Designing a nanobody against a PqqD family protein

The target was a PqqD family protein from Ancylomarina, or possibly one domain of it. Its binding site combined an exposed strand edge with a largely hydrophobic groove between helices. All effects on binding described here, like the structures behind them, were presumably sensible estimates from a structure prediction model, and none was measured.

Target sequence: MKLKRNIAISENGFLFNPETGDSFLLNPIAREIVNFLKEGNDVADVKQLLFDRYEVDLVTLEKNLEDFLEMLQHNELLDR

Starting nanobody: QVQLVESGGGLVQAGGSLRLSCAASRRTDSITDMAWFRQAPGKEREFVAKIRWSSGSTTYGDSVKGRFTISRDKGKNTVYLQMDSLKPEDTAVYYCAAIERLTVYIFSAEKVYWGQGTQVTVSS

Structure prediction before any mutation:
Amino acid sequence: MKLKRNIAISENGFLFNPETGDSFLLNPIAREIVNFLKEGNDVADVKQLLFDRYEVDLVTLEKNLEDFLEMLQHNELLDR
Amino acid sequence: QVQLVESGGGLVQAGGSLRLSCAASRRTDSITDMAWFRQAPGKEREFVAKIRWSSGSTTYGDSVKGRFTISRDKGKNTVYLQMDSLKPEDTAVYYCAAIERLTVYIFSAEKVYWGQGTQVTVSS
Repeated sequence: MKLKRNIAISENGFLFNPETGDSFLLNPIAREIVNFLKEGNDVADVKQLLFDRYEVDLVTLEKNLEDFLEMLQHNELLDR
Repeated sequence: QVQLVESGGGLVQAGGSLRLSCAASRRTDSITDMAWFRQAPGKEREFVAKIRWSSGSTTYGDSVKGRFTISRDKGKNTVYLQMDSLKPEDTAVYYCAAIERLTVYIFSAEKVYWGQGTQVTVSS
């Protein structure tokens, strides 16, 4: 699972998909996930990063991460 | 898909006022907020003001608090930005935005639909 290479990400959390023309605004935590995926890290690495940095129980983290990844997939932001 | 048309931009002297309008068409229930952003040359697009469509609750960027007022007319599907006490640093293209919340808790993401933009130029 990888972020598409042509997705533009700004320092202010704006994300642009040039293939669809869609724009998105991400909070700081969501931006960290997207940047980490863009660097080639997998979902297990993302989970470890978030667990190490934030006081969120594992079940809540996994559910919210799954929802976020599904949103990325639905909006054509991920490679197959 | 929502379509947004801005109007009301122009040239104004410092200390003056302008009122921007943004008419929305094909607005859906998934659009929770309407907002204004602006972009000066060489800068990223910056948040100006947002209004929750249902409640009318408003939020402002720090640089415009006390000078700008966002409002809405639900009957006309229109959002307004009243800009008072304008400064040269307010010079930018102002964009209307419709906002659809996609994820809300830990990993917040919103889909943003943009208008074409309207130029505001504040002369000294």

Numbering is sequential along each chain, not by an antibody scheme. The nanobody's CDR3 loop lay in the groove and paired with the target's backbone at Ser23, Leu25 and Asn27, while framework residues met the target's Asn12 and Phe14. Each variant was compared with the parent sequence, the best design up to that point. Swapped residues always belong to the nanobody, and their partners to the target.

The first variant changed Thr32 to Asn and Ser108 to Glu. Thr32, in CDR1, had no steady partner, while Ser108 lay against Asn27 and hydrogen-bonded to it through the backbone. Computed binding went up, and both swaps entered the parent sequence. Glu108 kept the same contacts, Asn32 made no lasting ones, and the nanobody's Tyr105 left Asn64, so the contacts did not explain the gain.

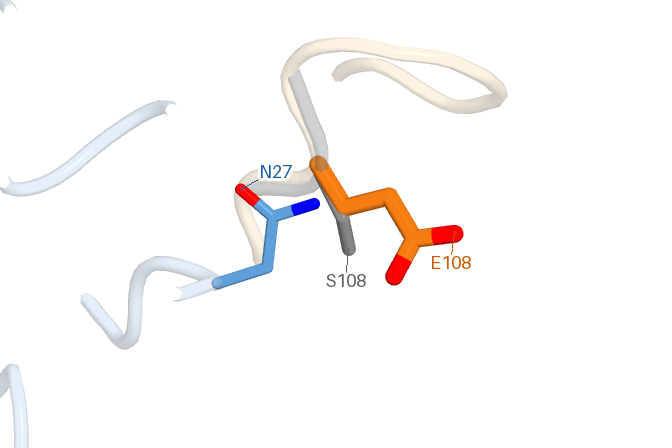
Ser108 to Glu beside the target's Asn27, with the old side chain gray, the new one orange and the target blue. Each close-up shows one of several predicted models, with close polar atoms joined by dashes; the text follows the consensus of the predictions, so the two can differ.

Next came Glu110 to Leu and Lys111 to Trp. Glu110 had paired its backbone with Leu25, and Lys111 had rested on Phe24 and Asp22, forming a salt bridge with the latter. Predicted affinity fell sharply, and the complex could not be modelled with confidence. Losing the charge pair was a plausible cause, though the swaps were not tested separately.

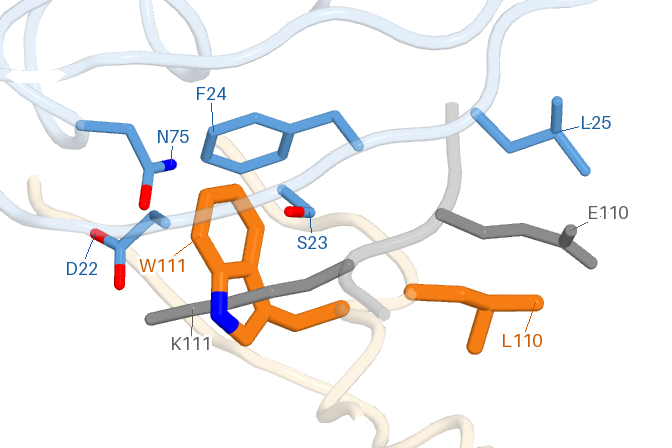
Lys111 to Trp and Glu110 to Leu, laid onto the parent's pose near the target's Asp22, Phe24 and Leu25.

Another variant took Ile106 to Val and Ala109 to Asn. Ile106 had touched Ile29, Thr60 and Asn64, and Ala109 had touched Phe68. The result was a large predicted loss, with no reliable pose. Valine probably covered less of the groove, while asparagine brought a polar amide to a greasy surface.

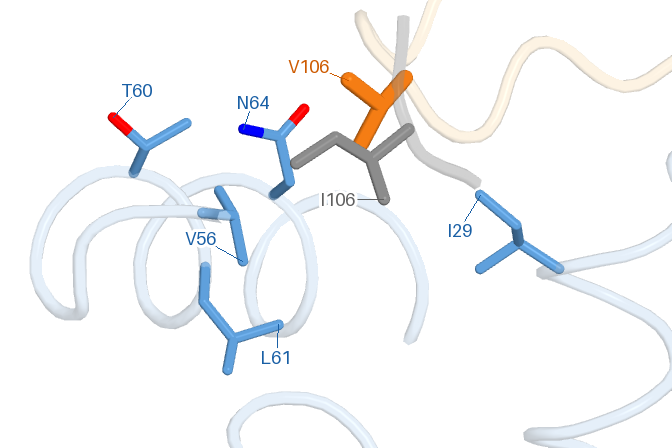
Ile106 to Val among the target's Ile29, Thr60 and Asn64.

Ile106 to Phe, Phe107 to Val and Ala109 to Leu were then tried together. Between the contacts of Ile106 and Ala109, Phe107 had reached deep among Ile29, Ile33, Leu50, Leu61, Leu65 and Phe68. Predicted affinity rose, and this became the parent sequence. Phe106 now met Ile29, Tyr54, Val56 and Leu61, Val107 sat against Ala30, Ile33, Asn64 and Phe68, and Leu109 spanned Phe24, Phe68, Met71 and Leu72. The nanobody's framework Glu44 also gained hydrogen bonds to Ser10 and the Glu11 backbone. Spreading hydrophobic bulk along the groove seemed to help, but no single swap could take the credit.

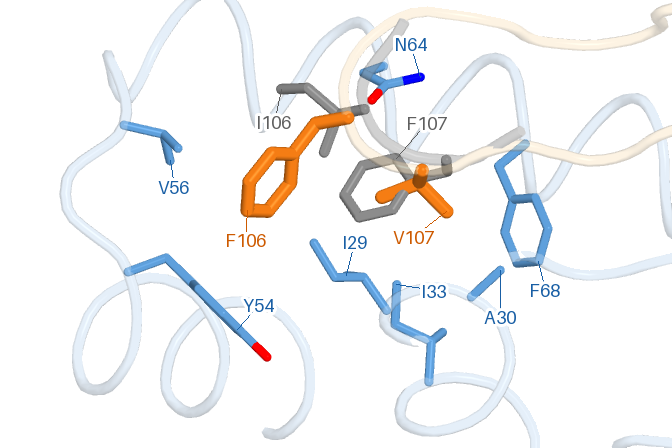
Phe107 to Val and Ile106 to Phe, with the target's Ile29, Ile33, Tyr54, Val56 and Phe68.

The following variant changed Thr28 to Leu, at a CDR1 position with no steady contact, and Glu110 to Tyr, at the backbone pairing with Leu25. Computed binding was essentially unchanged, and the parent stayed. Tyr110 kept the pairing and added packing on Leu25, Leu28 remained unengaged, and Glu44 lost its newer hydrogen bonds. Position 110 apparently mattered mainly for its backbone.

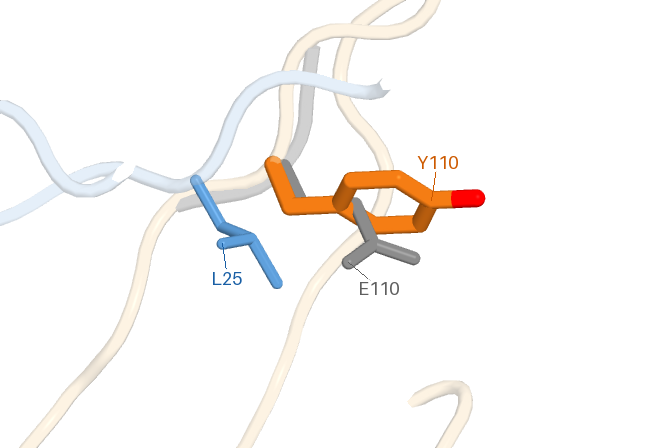
Glu110 to Tyr beside the target's Leu25.

Leu102 to Phe was combined with Phe106 to Val. Leu102 had lain on Phe24 and Met71, and Phe106 in the patch around Tyr54. The pair was predicted to impair binding severely. Phe102 kept only Met71, and Val106 lost Tyr54, Val56, Leu61 and a backbone hydrogen bond to Asn64. As before, valine looked too short for position 106.

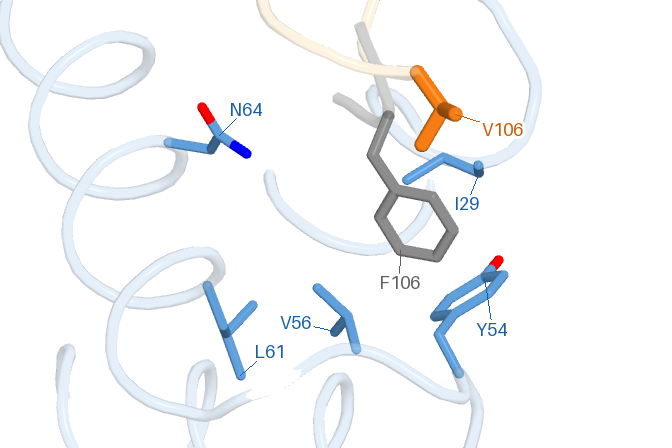
Phe106 to Val near the target's Ile29, Tyr54, Val56 and Leu61.

Val107 to Phe came next, with Glu108 to Asp. The valine had sat against Ala30, Ile33 and Phe68, and the glutamate against Asn27. Computed binding went down. Asp108 preserved its contacts, and Phe107 regained its deep position, but the backbone bond from 107 to Asn64 vanished and Phe106 lost Leu61. Since Phe107 had fitted beside Ile106, adjacent phenylalanines may have competed for room.

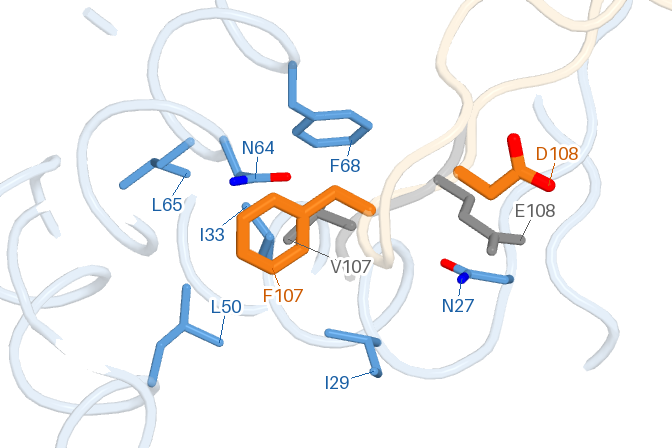
Val107 to Phe and Glu108 to Asp, with the target's Asn27, Ile33, Leu50, Leu65 and Phe68.

A further variant made the swaps Thr103 to Asn, Val104 to His and Lys111 to Asp. Thr103 had touched Asp67, Phe68 and Met71, Val104 had only grazed Asn64, and Lys111 had paired with Asp22. Predicted affinity fell steeply, and no dependable pose emerged. Asp111 would have faced Asp22 with a like charge, a likely contributor.

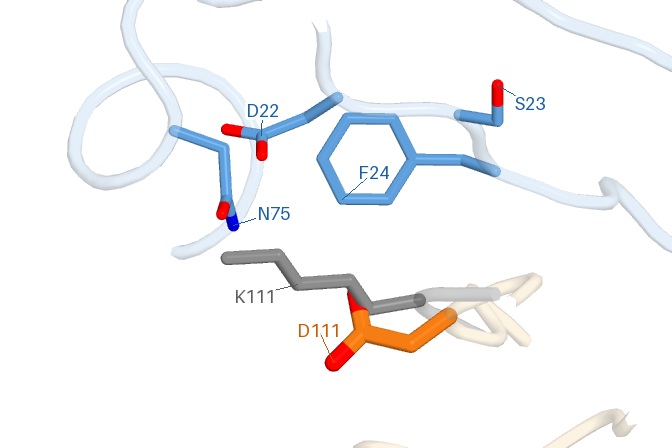
Lys111 to Asp near the target's Asp22 and Phe24.

Leu102 to Lys and Val107 to Leu altered the contact with Phe24 and Met71 and the one beside Ala30 and Ile33. A large predicted loss followed. Lys102 no longer touched Phe24, and Leu107 gained Ile29 but lost Asn64, while the nanobody's Thr103 came away from Asp67 and Phe68. A charge probably suited the nonpolar patch poorly, and the longer leucine may have shifted the loop.

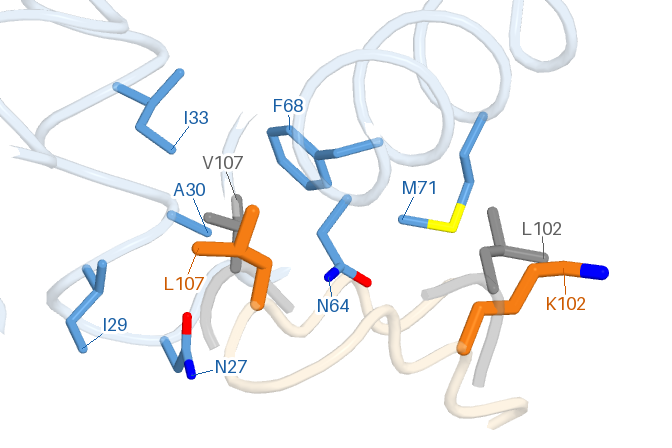
Val107 to Leu and Leu102 to Lys, with the target's Ile29, Ile33, Asn64, Phe68 and Met71.

Then Tyr105, which had leaned on Asn64, went to Leu, and Val112 went to Thr. Val112 had paired its backbone with Ser23 and lain against Ser23 and Phe24. Computed binding dropped a long way, leaving the pose uncertain. Threonine matches valine in shape, so its hydroxyl may have been unwelcome near Phe24, although losing the tyrosine ring could also have mattered.

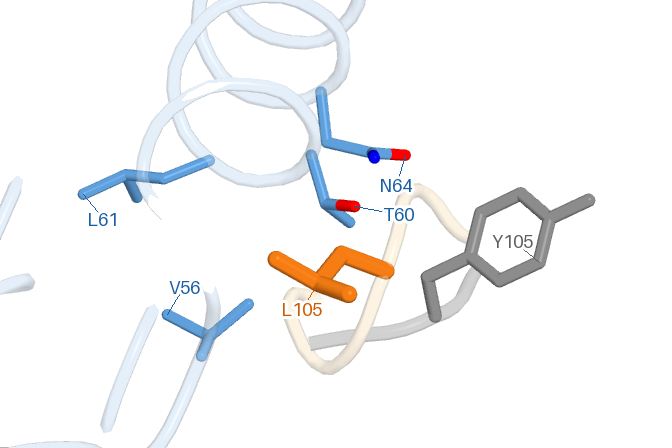
Tyr105 to Leu near the target's Thr60 and Asn64.

Tyr105 to Arg was paired with Leu109 to Ile. The tyrosine had touched Asn64, and the leucine Phe24, Phe68, Met71 and Leu72. These swaps were predicted to impair binding. Arg105 only brushed Asn64, and Ile109 picked up Leu26 but lost Met71 and Leu72. Branching nearer the backbone seemingly left isoleucine less able to reach that helix.

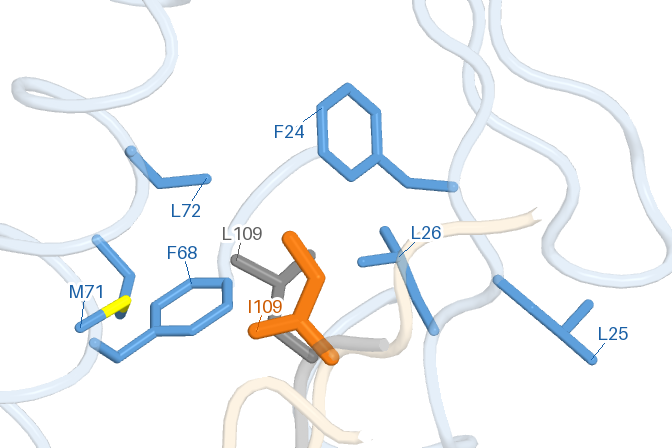
Leu109 to Ile among the target's Phe24, Leu26, Phe68, Met71 and Leu72.

Another variant combined Thr103 to Ala, Glu108 to Asp and Val112 to Met. These residues had lain, respectively, on the helix around Phe68, on Asn27, and on Ser23 and Phe24. Predicted affinity fell heavily. Asp108 and Met112 kept their backbone bonds, and Met112 added Leu25, but Ala103 had no lasting contact and Leu109 lost Met71 and Leu72. The loop had probably loosened its hold on the helix.

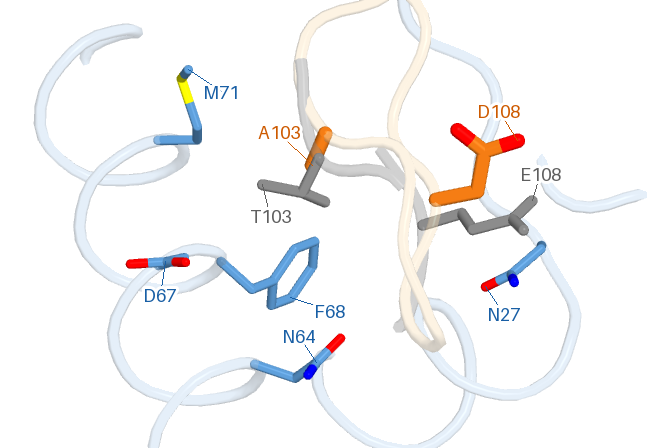
Glu108 to Asp and Thr103 to Ala, with the target's Asn27, Asp67, Phe68 and Met71.

Phe106 to Trp and Leu109 to His changed the residues lying against Tyr54 and Val56 and against Met71 and Leu72. Computed binding went far down, with no trustworthy placement of the nanobody. Tryptophan may have been too large, and histidine, like asparagine earlier, too polar for position 109.

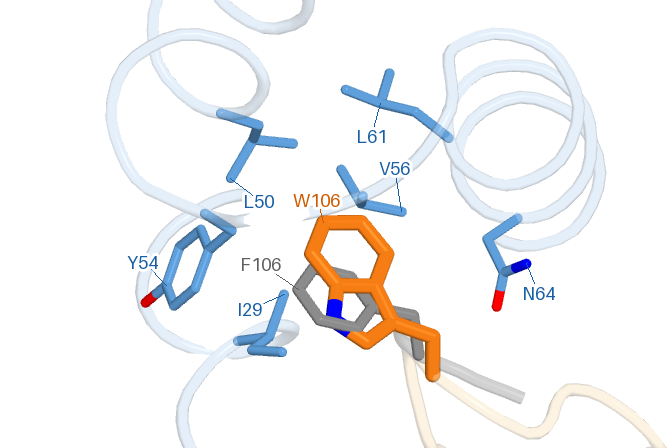
Phe106 to Trp among the target's Ile29, Tyr54, Val56 and Leu61.

Thr103 to Glu and Glu110 to Met followed, at the contact with Asp67, Phe68 and Met71 and the pairing with Leu25. The outcome was a predicted loss. Met110 kept the pairing and packed on Leu25, much as tyrosine had. Glu103 hydrogen-bonded to Asn64 but lost Met71 and brought its negative charge close to Asp67, making it the likelier cause.

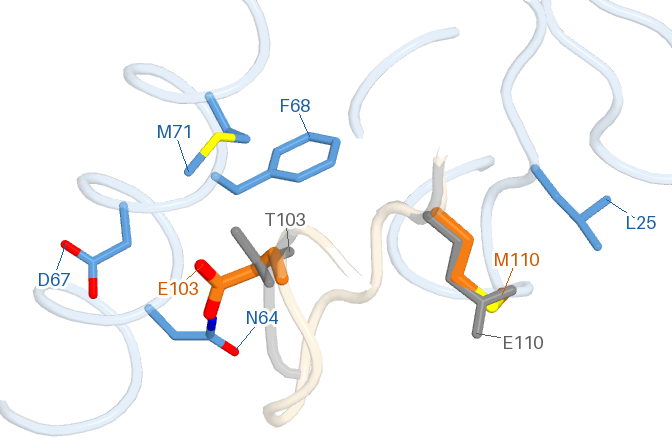
Thr103 to Glu and Glu110 to Met, with the target's Leu25, Asn64, Asp67 and Met71.

Leu102 to Met, Glu108 to His and Lys111 to Tyr replaced the packing on Phe24 and Met71, the residue at Asn27 and the salt bridge to Asp22. Predicted affinity fell sharply, and the pose became unreliable. This matched the other variants lacking Lys111, although each had carried additional swaps.

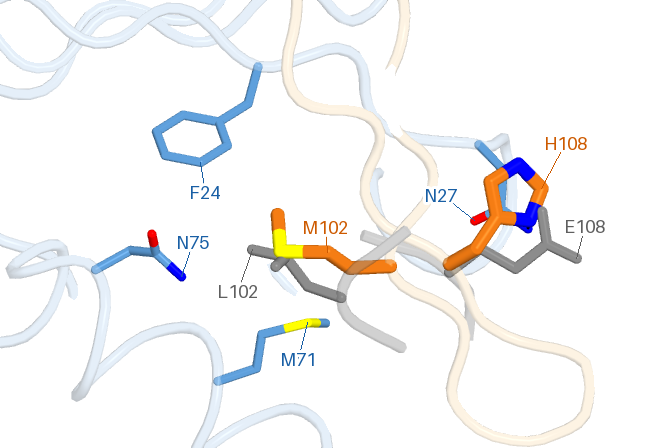
Glu108 to His and Leu102 to Met near the target's Phe24, Asn27 and Met71.

Leu102 to Met was also tried with Glu108 to Ile and Val112 to Ser, the latter positions having held Asn27 and Ser23 through their backbones. The combination was predicted to impair binding greatly and gave no convincing pose. Serine may have removed useful packing on Phe24, but the blame could not be apportioned.

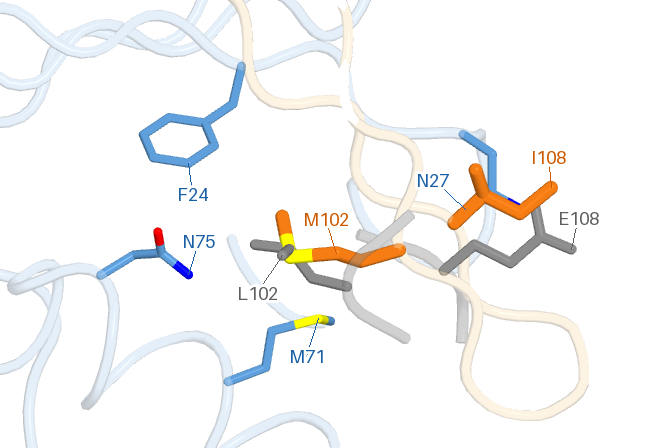
Glu108 to Ile and Leu102 to Met beside the target's Phe24, Asn27 and Met71.

The best design was therefore the fourth variant, carrying Thr32 to Asn, Ile106 to Phe, Phe107 to Val, Ser108 to Glu and Ala109 to Leu. Its predicted binding was far better than that of the starting nanobody, and its interface was modelled with confidence.

Final sequence: QVQLVESGGGLVQAGGSLRLSCAASRRTDSINDMAWFRQAPGKEREFVAKIRWSSGSTTYGDSVKGRFTISRDKGKNTVYLQMDSLKPEDTAVYYCAAIERLTVYFVELEKVYWGQGTQVTVSS

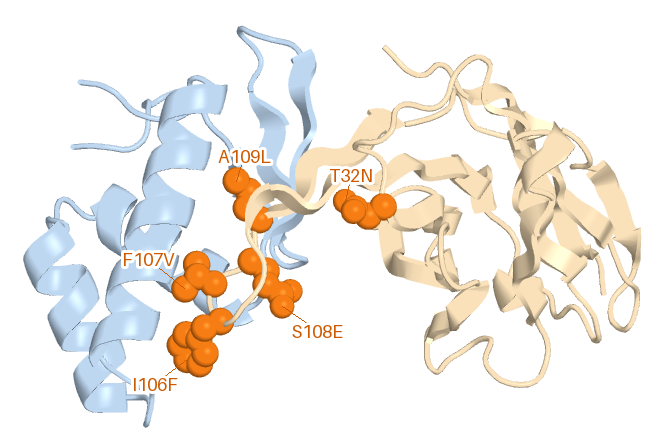
The whole final complex, with the target pale blue, the nanobody pale orange and the changed side chains as orange spheres.

Overall, the predictions favored a CDR3 that paired its backbone with the target's Ser23, Leu25 and Asn27 and filled the groove with well-sized hydrophobic side chains: Phe106 toward Tyr54, a small Val107 beside it, and Leu109 toward Met71 and Leu72. They also favored keeping Leu102 and Val112 on Phe24, Thr103 and Tyr105 against the helix, and a positive Lys111 opposite Asp22, with the framework's Phe37 and Trp114 on Phe14. Position 110 tolerated tyrosine. Since swaps always came in groups, the cautions applied with some doubt: avoid negative charge facing Asp22 or Asp67, polar groups at 109 or 112, valine or tryptophan at 106, and a bulky residue at 107 next to Phe106.